The target is the Holliday junction resolvase RecU.

Target sequence: MKISPRNRGQRFEQMVDLANHTYRLKRIAHVRKTFPESKIQRDRSGKILKHWFERSGGLDYMGTVDGRFIAFDAKSTRKNYLSVDKVSDEQYTELRRVLDFGGVSFLLVHFELHSETYLLEAEDALRWRNSTERKSIPIEWFRERQTHRIYSRNGLILDYLDPIAEELAFKSTKSHTSED

Starting binder sequence: MSEEIEKLLEQITKLMIKLFEIVEKQGDGDDAEVEFNIEEGTIYLKARDDSELEKIFKKLKKLFKKLKKAQ

The predicted pose of the binder on its target:
Amino acid sequence: MKISPRNRGQRFEQMVDLANHTYRLKRIAHVRKTFPESKIQRDRSGKILKHWFERSGGLDYMGTVDGRFIAFDAKSTRKNYLSVDKVSDEQYTELRRVLDFGGVSFLLVHFELHSETYLLEAEDALRWRNSTERKSIPIEWFRERQTHRIYSRNGLILDYLDPIAEELAFKSTKSHTSED
Amino acid sequence: MSEEIEKLLEQITKLMIKLFEIVEKQGDGDDAEVEFNIEEGTIYLKARDDSELEKIFKKLKKLFKKLKKAQ
Repeated sequence: MKISPRNRGQRFEQMVDLANHTYRLKRIAHVRKTFPESKIQRDRSGKILKHWFERSGGLDYMGTVDGRFIAFDAKSTRKNYLSVDKVSDEQYTELRRVLDFGGVSFLLVHFELHSETYLLEAEDALRWRNSTERKSIPIEWFRERQTHRIYSRNGLILDYLDPIAEELAFKSTKSHTSED
Repeated sequence: MSEEIEKLLEQITKLMIKLFEIVEKQGDGDDAEVEFNIEEGTIYLKARDDSELEKIFKKLKKLFKKLKKAQ
């Protein structure tokens, strides 16, 4: 029996998938998961030499909430910190690009041993990446930002839109009808 | 969405929270597998034996089937 980091990532992604399904059924958000691209290399006769899946460097989840574009990735760890390197250069680029085009981008960060989940805004993720003295974000930093902690509530296993509800509502006509 | 579907999702969510908490606290939780498919009404679990986990999993299997039929 071997330990597989893939199983840990899959479990957290299952939580996100259930939340996304629930958001869709409640008509709160429509969020889709992207898939790695299938690649095939063939010889001159057309026979398959290699078949593999090539991940783009982008964010795994994207969708809309009241007409606003959101994009994010899900990160899970058994450590008491999030390594800056757990997020690829391509993912940092996409986090920034979404912001530059007026969207909302972020990371969902799950600390397995504590069953704690946090929303990490793209600006904070980029700030940590650019720091020369800090290569990891300790769980204590996340805990100081309880407004960005994600809870299981409102019928959602991960109510991850809650920490950004005000940003999503900014300049929206829907914000003046808060009881819809 | 029907009231039945909402109630099923709430029940599934509560049990999935408990399931993930138990799995994540197991010492070899890295080997545990949890997969589900709402459209197919299926859930799969591979984890260390735990009597509470077994009860939760059995309930989830029934709830996922009910959810598929209600949709």

All structures here are computed, and every statement about binding rests on calculation rather than experiment.

Round 1 makes the binder mutation Ile5→Phe, and predicted affinity decreases sharply. Ile5, in the first helix, only grazes target Leu25. With phenylalanine there, the binder has no reliably modelled position on the target, so new contacts cannot be assigned. The larger ring may disturb the binder's own packing, but the starting design remains the incumbent either way.

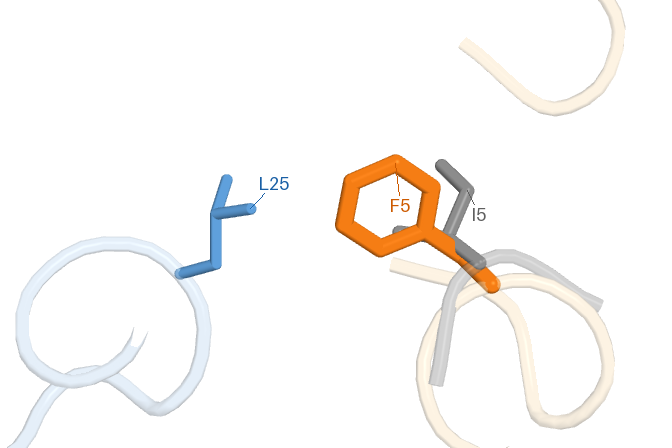
Ile5→Phe beside target Leu25, with the old side chain in gray, the new one in orange and target residues in blue. In every panel, a dashed line is a polar contact in that particular model; the description keeps to bonds found in a majority of the models.

Round 2 tests Asp28→Asn, which brings a large decrease in predicted affinity. Asp28 lies in the loop after the first helix and has no consistent partner, whereas the neutral asparagine rests against target Leu113. Elsewhere, binder Glu24 loses its hydrogen bond to target His110, Phe36 loses its backbone bond to target Gln14, and Met16 leaves target Leu18. New contacts from binder Ile38 and Gln71 apparently do not compensate. Removing the charge may shift the pose, and Asp28 stays.

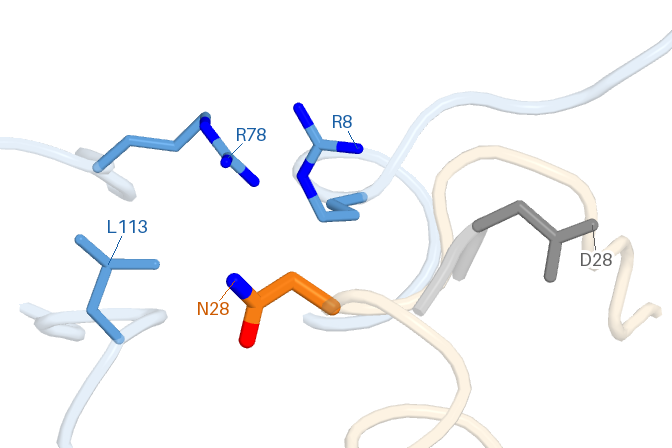
Asp28→Asn near target Arg8, Arg78 and Leu113, with the old binder superposed on the new pose.

In round 3, Thr13→Ser increases predicted affinity. Thr13, midway along the first helix, packs against Leu156 and Ile157 in a target loop. Serine instead forms hydrogen bonds to target Ser152 and the Ile157 backbone, while binder Leu9 loses contact with target Leu25. Dropping the methyl group plausibly lets the hydroxyl reach the loop's polar atoms. The Ser13 design becomes the incumbent.

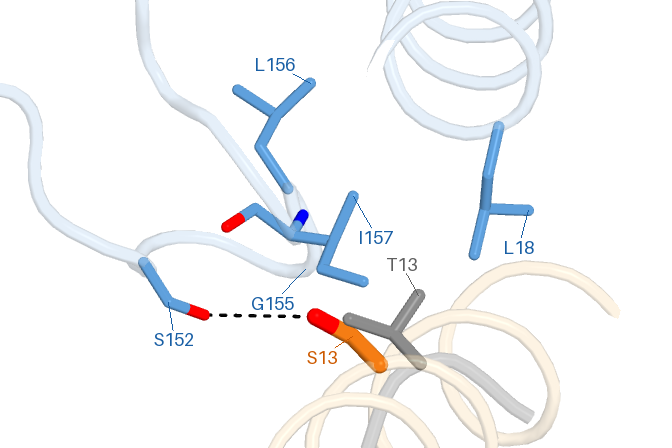
Thr13→Ser with target Leu18, Ser152, Gly155, Leu156 and Ile157.

Round 4 combines Ser13→Trp with Asp30→Glu, and predicted affinity decreases steeply. In the incumbent, Ser13 makes its hydrogen bonds to the target loop and Asp30 lies at the fringe of target Arg8. The double mutant yields no dependable pose. Tryptophan could be too bulky for a site that accepts serine, although its effect cannot be separated from that of the longer acid at position 30. Neither mutation is kept.

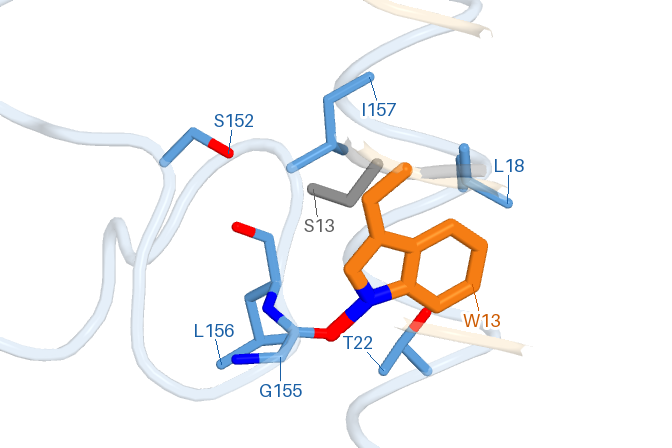
Ser13→Trp with target Leu18, Thr22, Ser152 and Gly155 to Ile157.

Round 5 pairs Ala32→Ile with Glu35→Asn, and the result is an increase in predicted affinity. In the first strand, Glu35 only brushes target Gln14, but Asn35 forms a hydrogen bond with it, as two amides readily can. Ile32, in the preceding loop, gives up the backbone bond that alanine made to target Arg11, and binder Gly27 now makes one instead. Binder Asp28 gains a salt bridge to target Arg8 and Leu9 returns to target Leu25, while Ser13 loses its hydrogen bonds. Neither mutation can be credited alone, and both join Ser13 in the new incumbent.

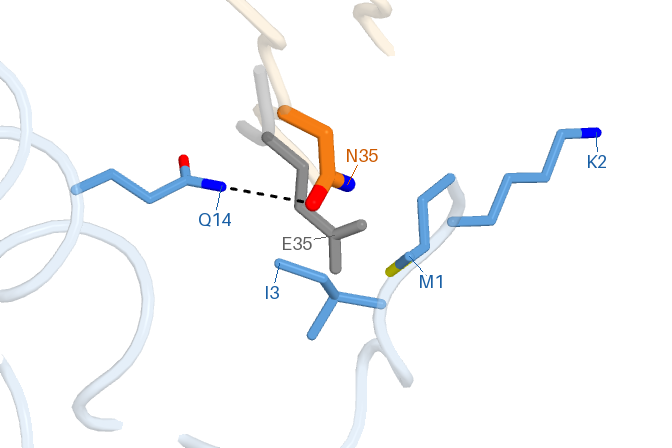
Glu35→Asn with target Met1, Lys2, Ile3 and Gln14.

With Met16→Val in round 6, predicted affinity is essentially unchanged. Methionine reaches from the first helix to target Leu18, while the shorter valine meets target Ile157. Backbone bonds to target Asn7, Arg11 and Gln14 appear, and binder Glu10 loses its hold on target Gly155. One hydrophobic contact seems to substitute for another, and the incumbent keeps Met16.

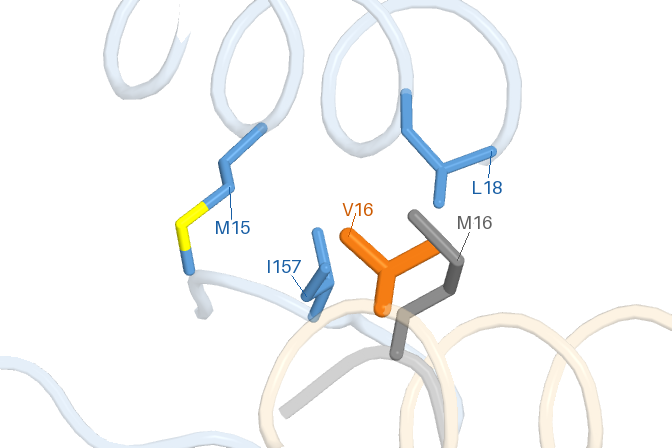
Met16→Val among target Met15, Leu18 and Ile157.

Round 7 introduces Glu33→Asp, with no appreciable change in predicted affinity. Glu33, in the first strand, skims target Lys2 and Pro5, and the shorter aspartate makes no regular contact. The charge is preserved and the lost contacts were marginal, which probably explains the tolerance. Glu33 is retained.

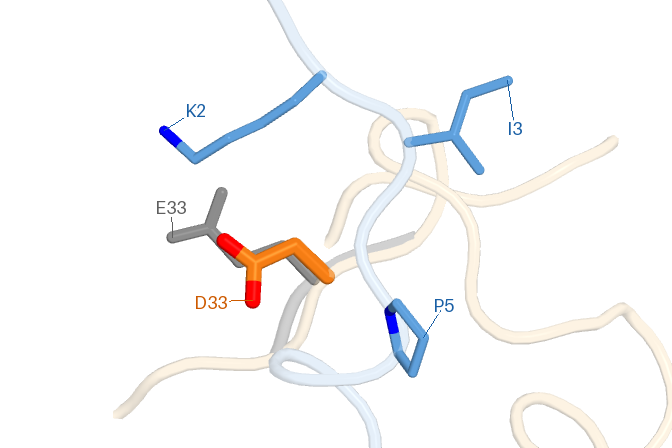
Glu33→Asp near target Lys2, Ile3 and Pro5.

Predicted affinity decreases with Leu9→Gln in round 8. Leu9, in the first helix, packs against target Leu25, whereas glutamine lies against target Thr22. Binder Ser13 recovers its hydrogen bonds but no longer packs on target Ile157. A polar amide is likely a poorer match than leucine for this partly hydrophobic face of the target helix, and the mutation is dropped.

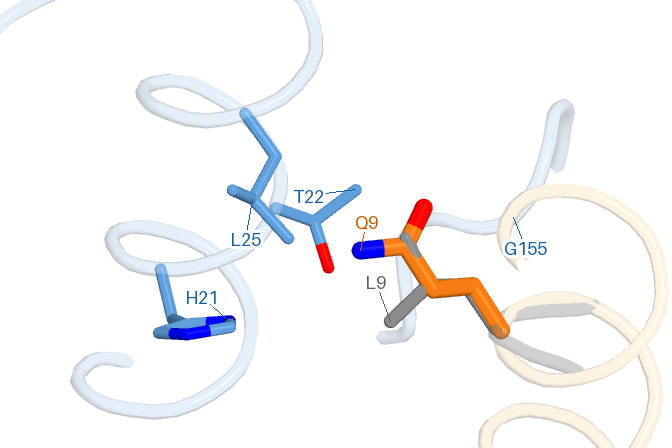
Leu9→Gln with target His21, Thr22, Leu25 and Gly155.

Round 9 tries Phe20→Leu, and predicted affinity holds about level. Phe20, in the first helix, contacts target Arg11, Met15 and Ile157, and leucine keeps all but Ile157. Binder Ser13 and Phe36 gain hydrogen bonds, while Leu9 and Glu10 lose contacts. A sizeable hydrophobic side chain appears sufficient here, even without a ring. The incumbent stands.

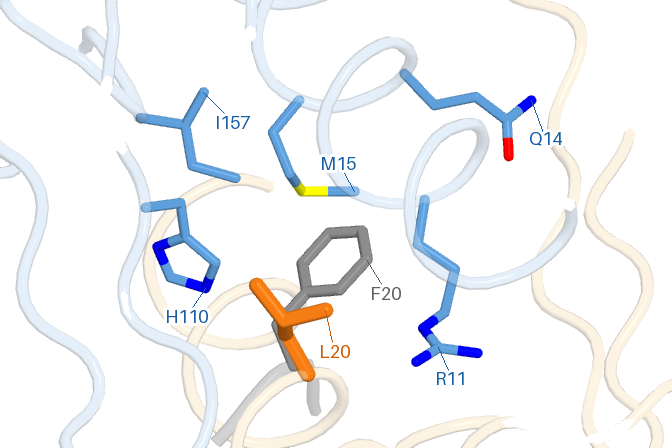
Phe20→Leu with target Arg11, Gln14, Met15, His110 and Ile157.

Round 10 applies Glu10→Arg and Glu24→Gln together, and predicted affinity decreases greatly. Both positions are in the first helix. Glu10 bonds to the backbone of target Gly155, a bond arginine fails to make as it skims Asn154 and Gly155. Glu24 forms a hydrogen bond to target His110, packs against His110 and Glu112, and bonds through its backbone to Arg78. Gln24 replaces these contacts with a bond to the Glu112 backbone. Binder Asp28 also switches from target Arg8 to Arg11, coming close to the like-charged Glu112. This round cannot apportion the loss, and both glutamates stay.

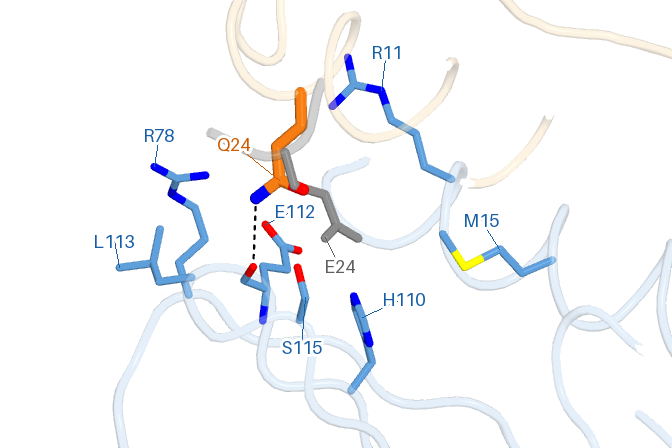
Glu24→Gln with target Arg11, Arg78, His110, Glu112 and Ser115.

The round 11 mutation, Glu6→Lys, causes a large decrease in predicted affinity. Glu6, early in the first helix, formed a salt bridge with target Lys26 in the starting design but only just reaches it in the incumbent. Lysine finds no stable partner, and binder Glu10 and Glu21 lose contacts with target Gly155 and Ser115. Repulsion between the lysines is a plausible cause, though so light a contact hardly explains the size of the effect. The mutation is discarded.

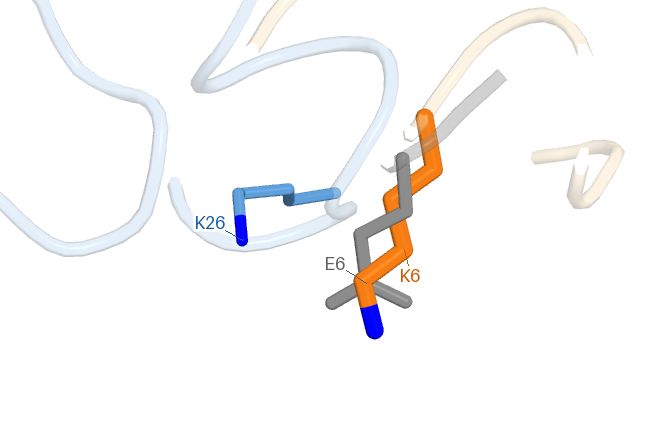
Glu6→Lys beside target Lys26.

Round 12 makes Ser13→Gly and Ile38→Ala, and predicted affinity decreases substantially. Ser13 packs against target Ile157, which glycine scarcely reaches. Ile38, in the first strand, spans target Leu18 and His21, but alanine retains only His21. Both mutations remove packing surface, and glycine may also weaken the helix. Either could be responsible, and neither is carried forward.

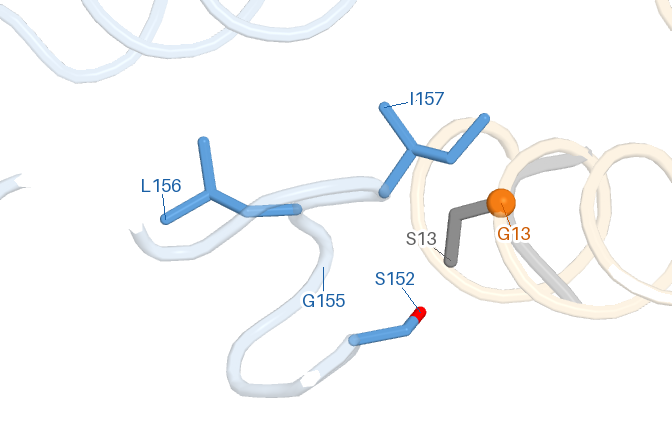
Ser13→Gly with target Ser152, Gly155, Leu156 and Ile157.

Round 13 tests Ser13→Lys alone, and predicted affinity decreases. Lysine extends serine's contact with target Ile157 to Leu156, and new contacts form elsewhere, but nearby binder Leu9 and Glu10 come away from target Leu25 and Gly155. A long, charged side chain may keep the helix from settling against the loop. Taken together, the variants at position 13 suggest a preference for a small hydroxyl side chain, and serine remains.

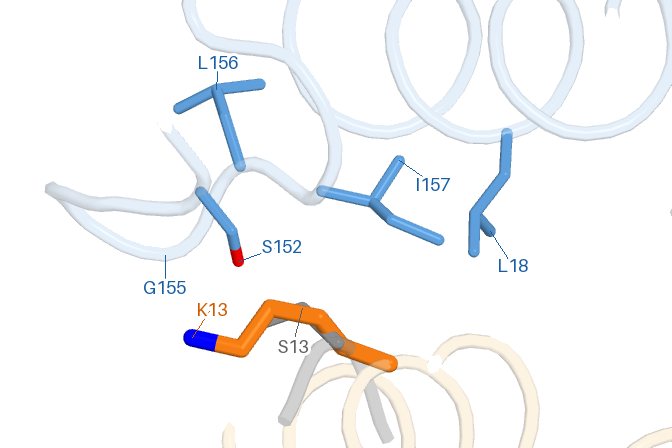
Ser13→Lys with target Leu18, Ser152, Gly155, Leu156 and Ile157.

A decrease in predicted affinity follows Val34→Pro in round 14. Both residues make a backbone hydrogen bond from the first strand to target Gln14, and binder Glu33 even gains a salt bridge to target Arg11. Binder Leu9 and Glu10 lose contacts, but they also did so in neutral rounds, so the contacts offer no clear explanation. Proline lacks a backbone NH and may distort the strand. The incumbent keeps valine.

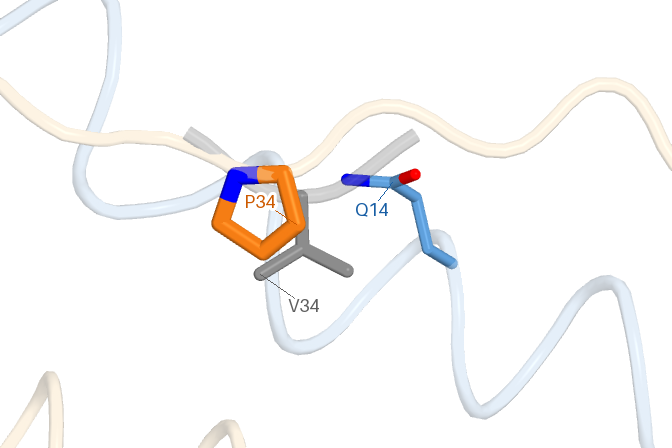
Val34→Pro beside target Gln14.

In round 15, Glu40→Gln leaves predicted affinity much the same. Position 40 lies in the loop after the first strand, and neither side chain engages the target consistently. Its charge appears to matter little, and the mutation is not adopted.

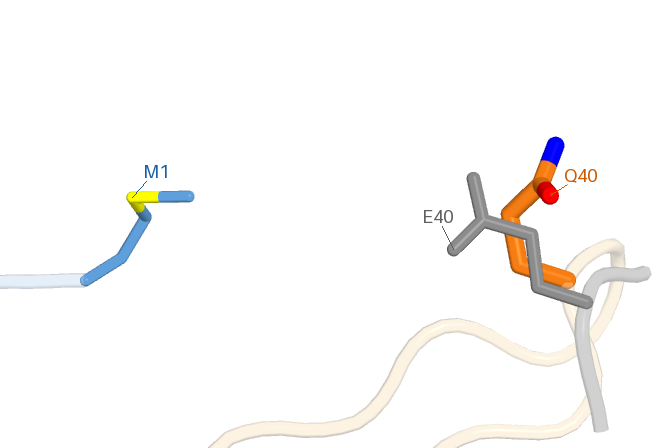
Glu40→Gln with target Met1.

Round 16 tests Glu24→Gln by itself, and predicted affinity decreases sharply. Glutamine forms hydrogen bonds to target Arg11 and Glu112 in place of glutamate's bonds to His110 and Arg78. Binder Glu10 and Glu21 also lose their contacts with target Gly155 and Ser115. The carboxylate probably suits this histidine- and arginine-lined site better than an amide does, despite the nearby Glu112. This mutation alone could account for the loss in round 10, which leaves the effect of Glu10→Arg unresolved. Glu24 stays.

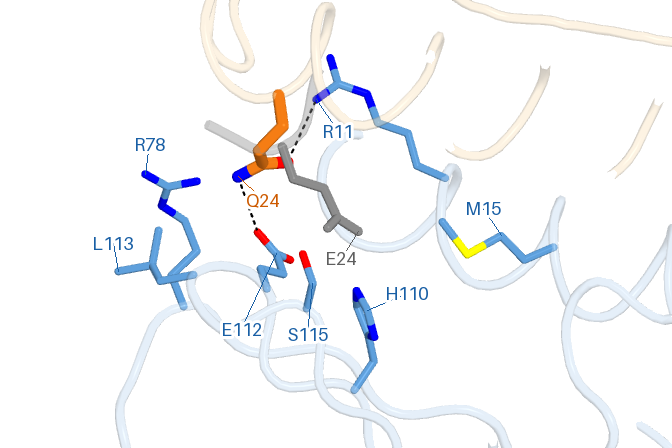
Glu24→Gln among target Arg11, Met15, Arg78, His110 and Glu112.

Round 17 introduces Phe36→Leu, and predicted affinity increases. Phe36, in the first strand, packs against target Gln14 and Leu18. Leucine still packs against Gln14 and adds a backbone hydrogen bond to it, as binder Val34 and Asn35 lose their bonds to that residue. Phe64, from the binder's second helix, takes over the Leu18 contact, while Ser13 bonds to the target Ile157 backbone and Gln71 to target His21. The smaller side chain may let the second helix approach the target. Leu36 enters the incumbent.

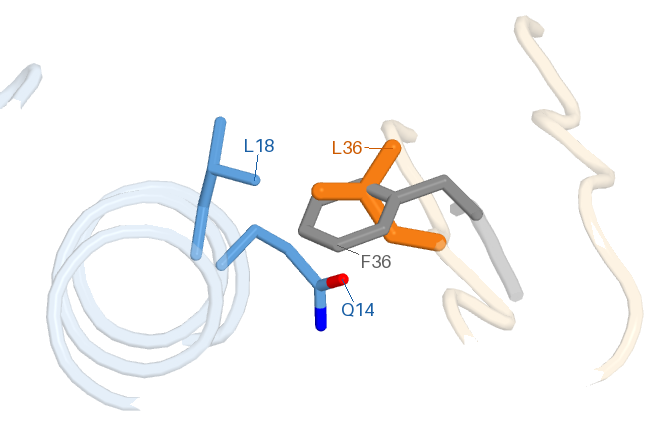
Phe36→Leu with target Gln14 and Leu18.

Round 18 combines Ile5→Ala with Phe64→Met, giving a large decrease in predicted affinity. Alanine, like isoleucine, only grazes target Leu25, but Met64 does not maintain phenylalanine's packing against target Leu18. Binder Met1 also leaves target Leu25 and Lys26, and Glu10 loses its bond to target Gly155. The lost aromatic contact could be the cause, as could poorer packing within the binder around position 5. Both mutations are set aside.

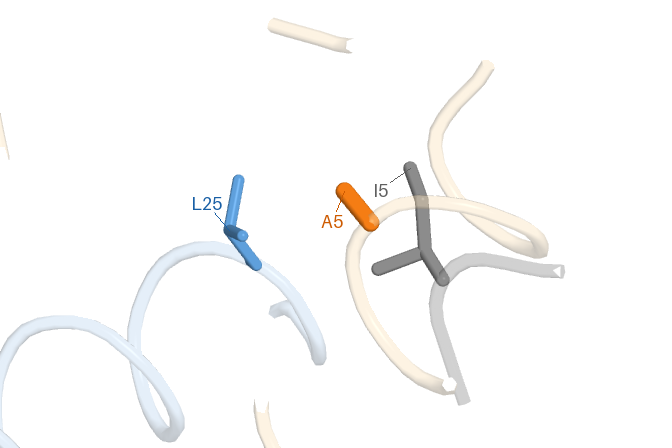
Ile5→Ala beside target Leu25.

The best design overall is the round 17 incumbent, carrying Thr13→Ser, Ala32→Ile, Glu35→Asn and Phe36→Leu. Its predicted affinity is far higher than that of the starting design, and its interface is modelled with confidence.

Final binder sequence: MSEEIEKLLEQISKLMIKLFEIVEKQGDGDDIEVNLNIEEGTIYLKARDDSELEKIFKKLKKLFKKLKKAQ

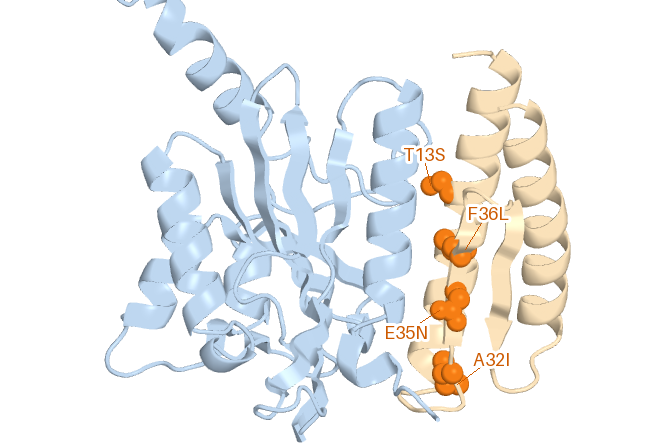
The final complex, with the target in pale blue, the binder in pale orange and side chains that differ from the start as orange spheres.

On RecU, the predictions favor a binder whose first helix sets a small hydroxyl at position 13 against target Ser152 and Ile157, and a glutamate at position 24 beside target His110 and Arg78. Hydrophobic side chains fill out this face: leucine at 9, methionine or valine at 16, Ile17 against target Ile157, and phenylalanine or leucine at 20 against target Arg11 and Met15. In the strand, leucine is preferred to phenylalanine at 36, by target Gln14, with Ile38 and the second helix's Phe64 covering target Leu18. Ile32 and Asn35 are supported only as a pair, while positions 33 and 40 tolerate the conservative changes tried.

The predictions disfavor neutralizing Glu24 or Asp28, reversing the charge of Glu6, and placing phenylalanine at 5, glutamine at 9, lysine at 13 or proline at 34. Tryptophan or glycine at 13, and the replacements tried for Ile38 and Phe64, also warrant caution, although each was tested only alongside another mutation.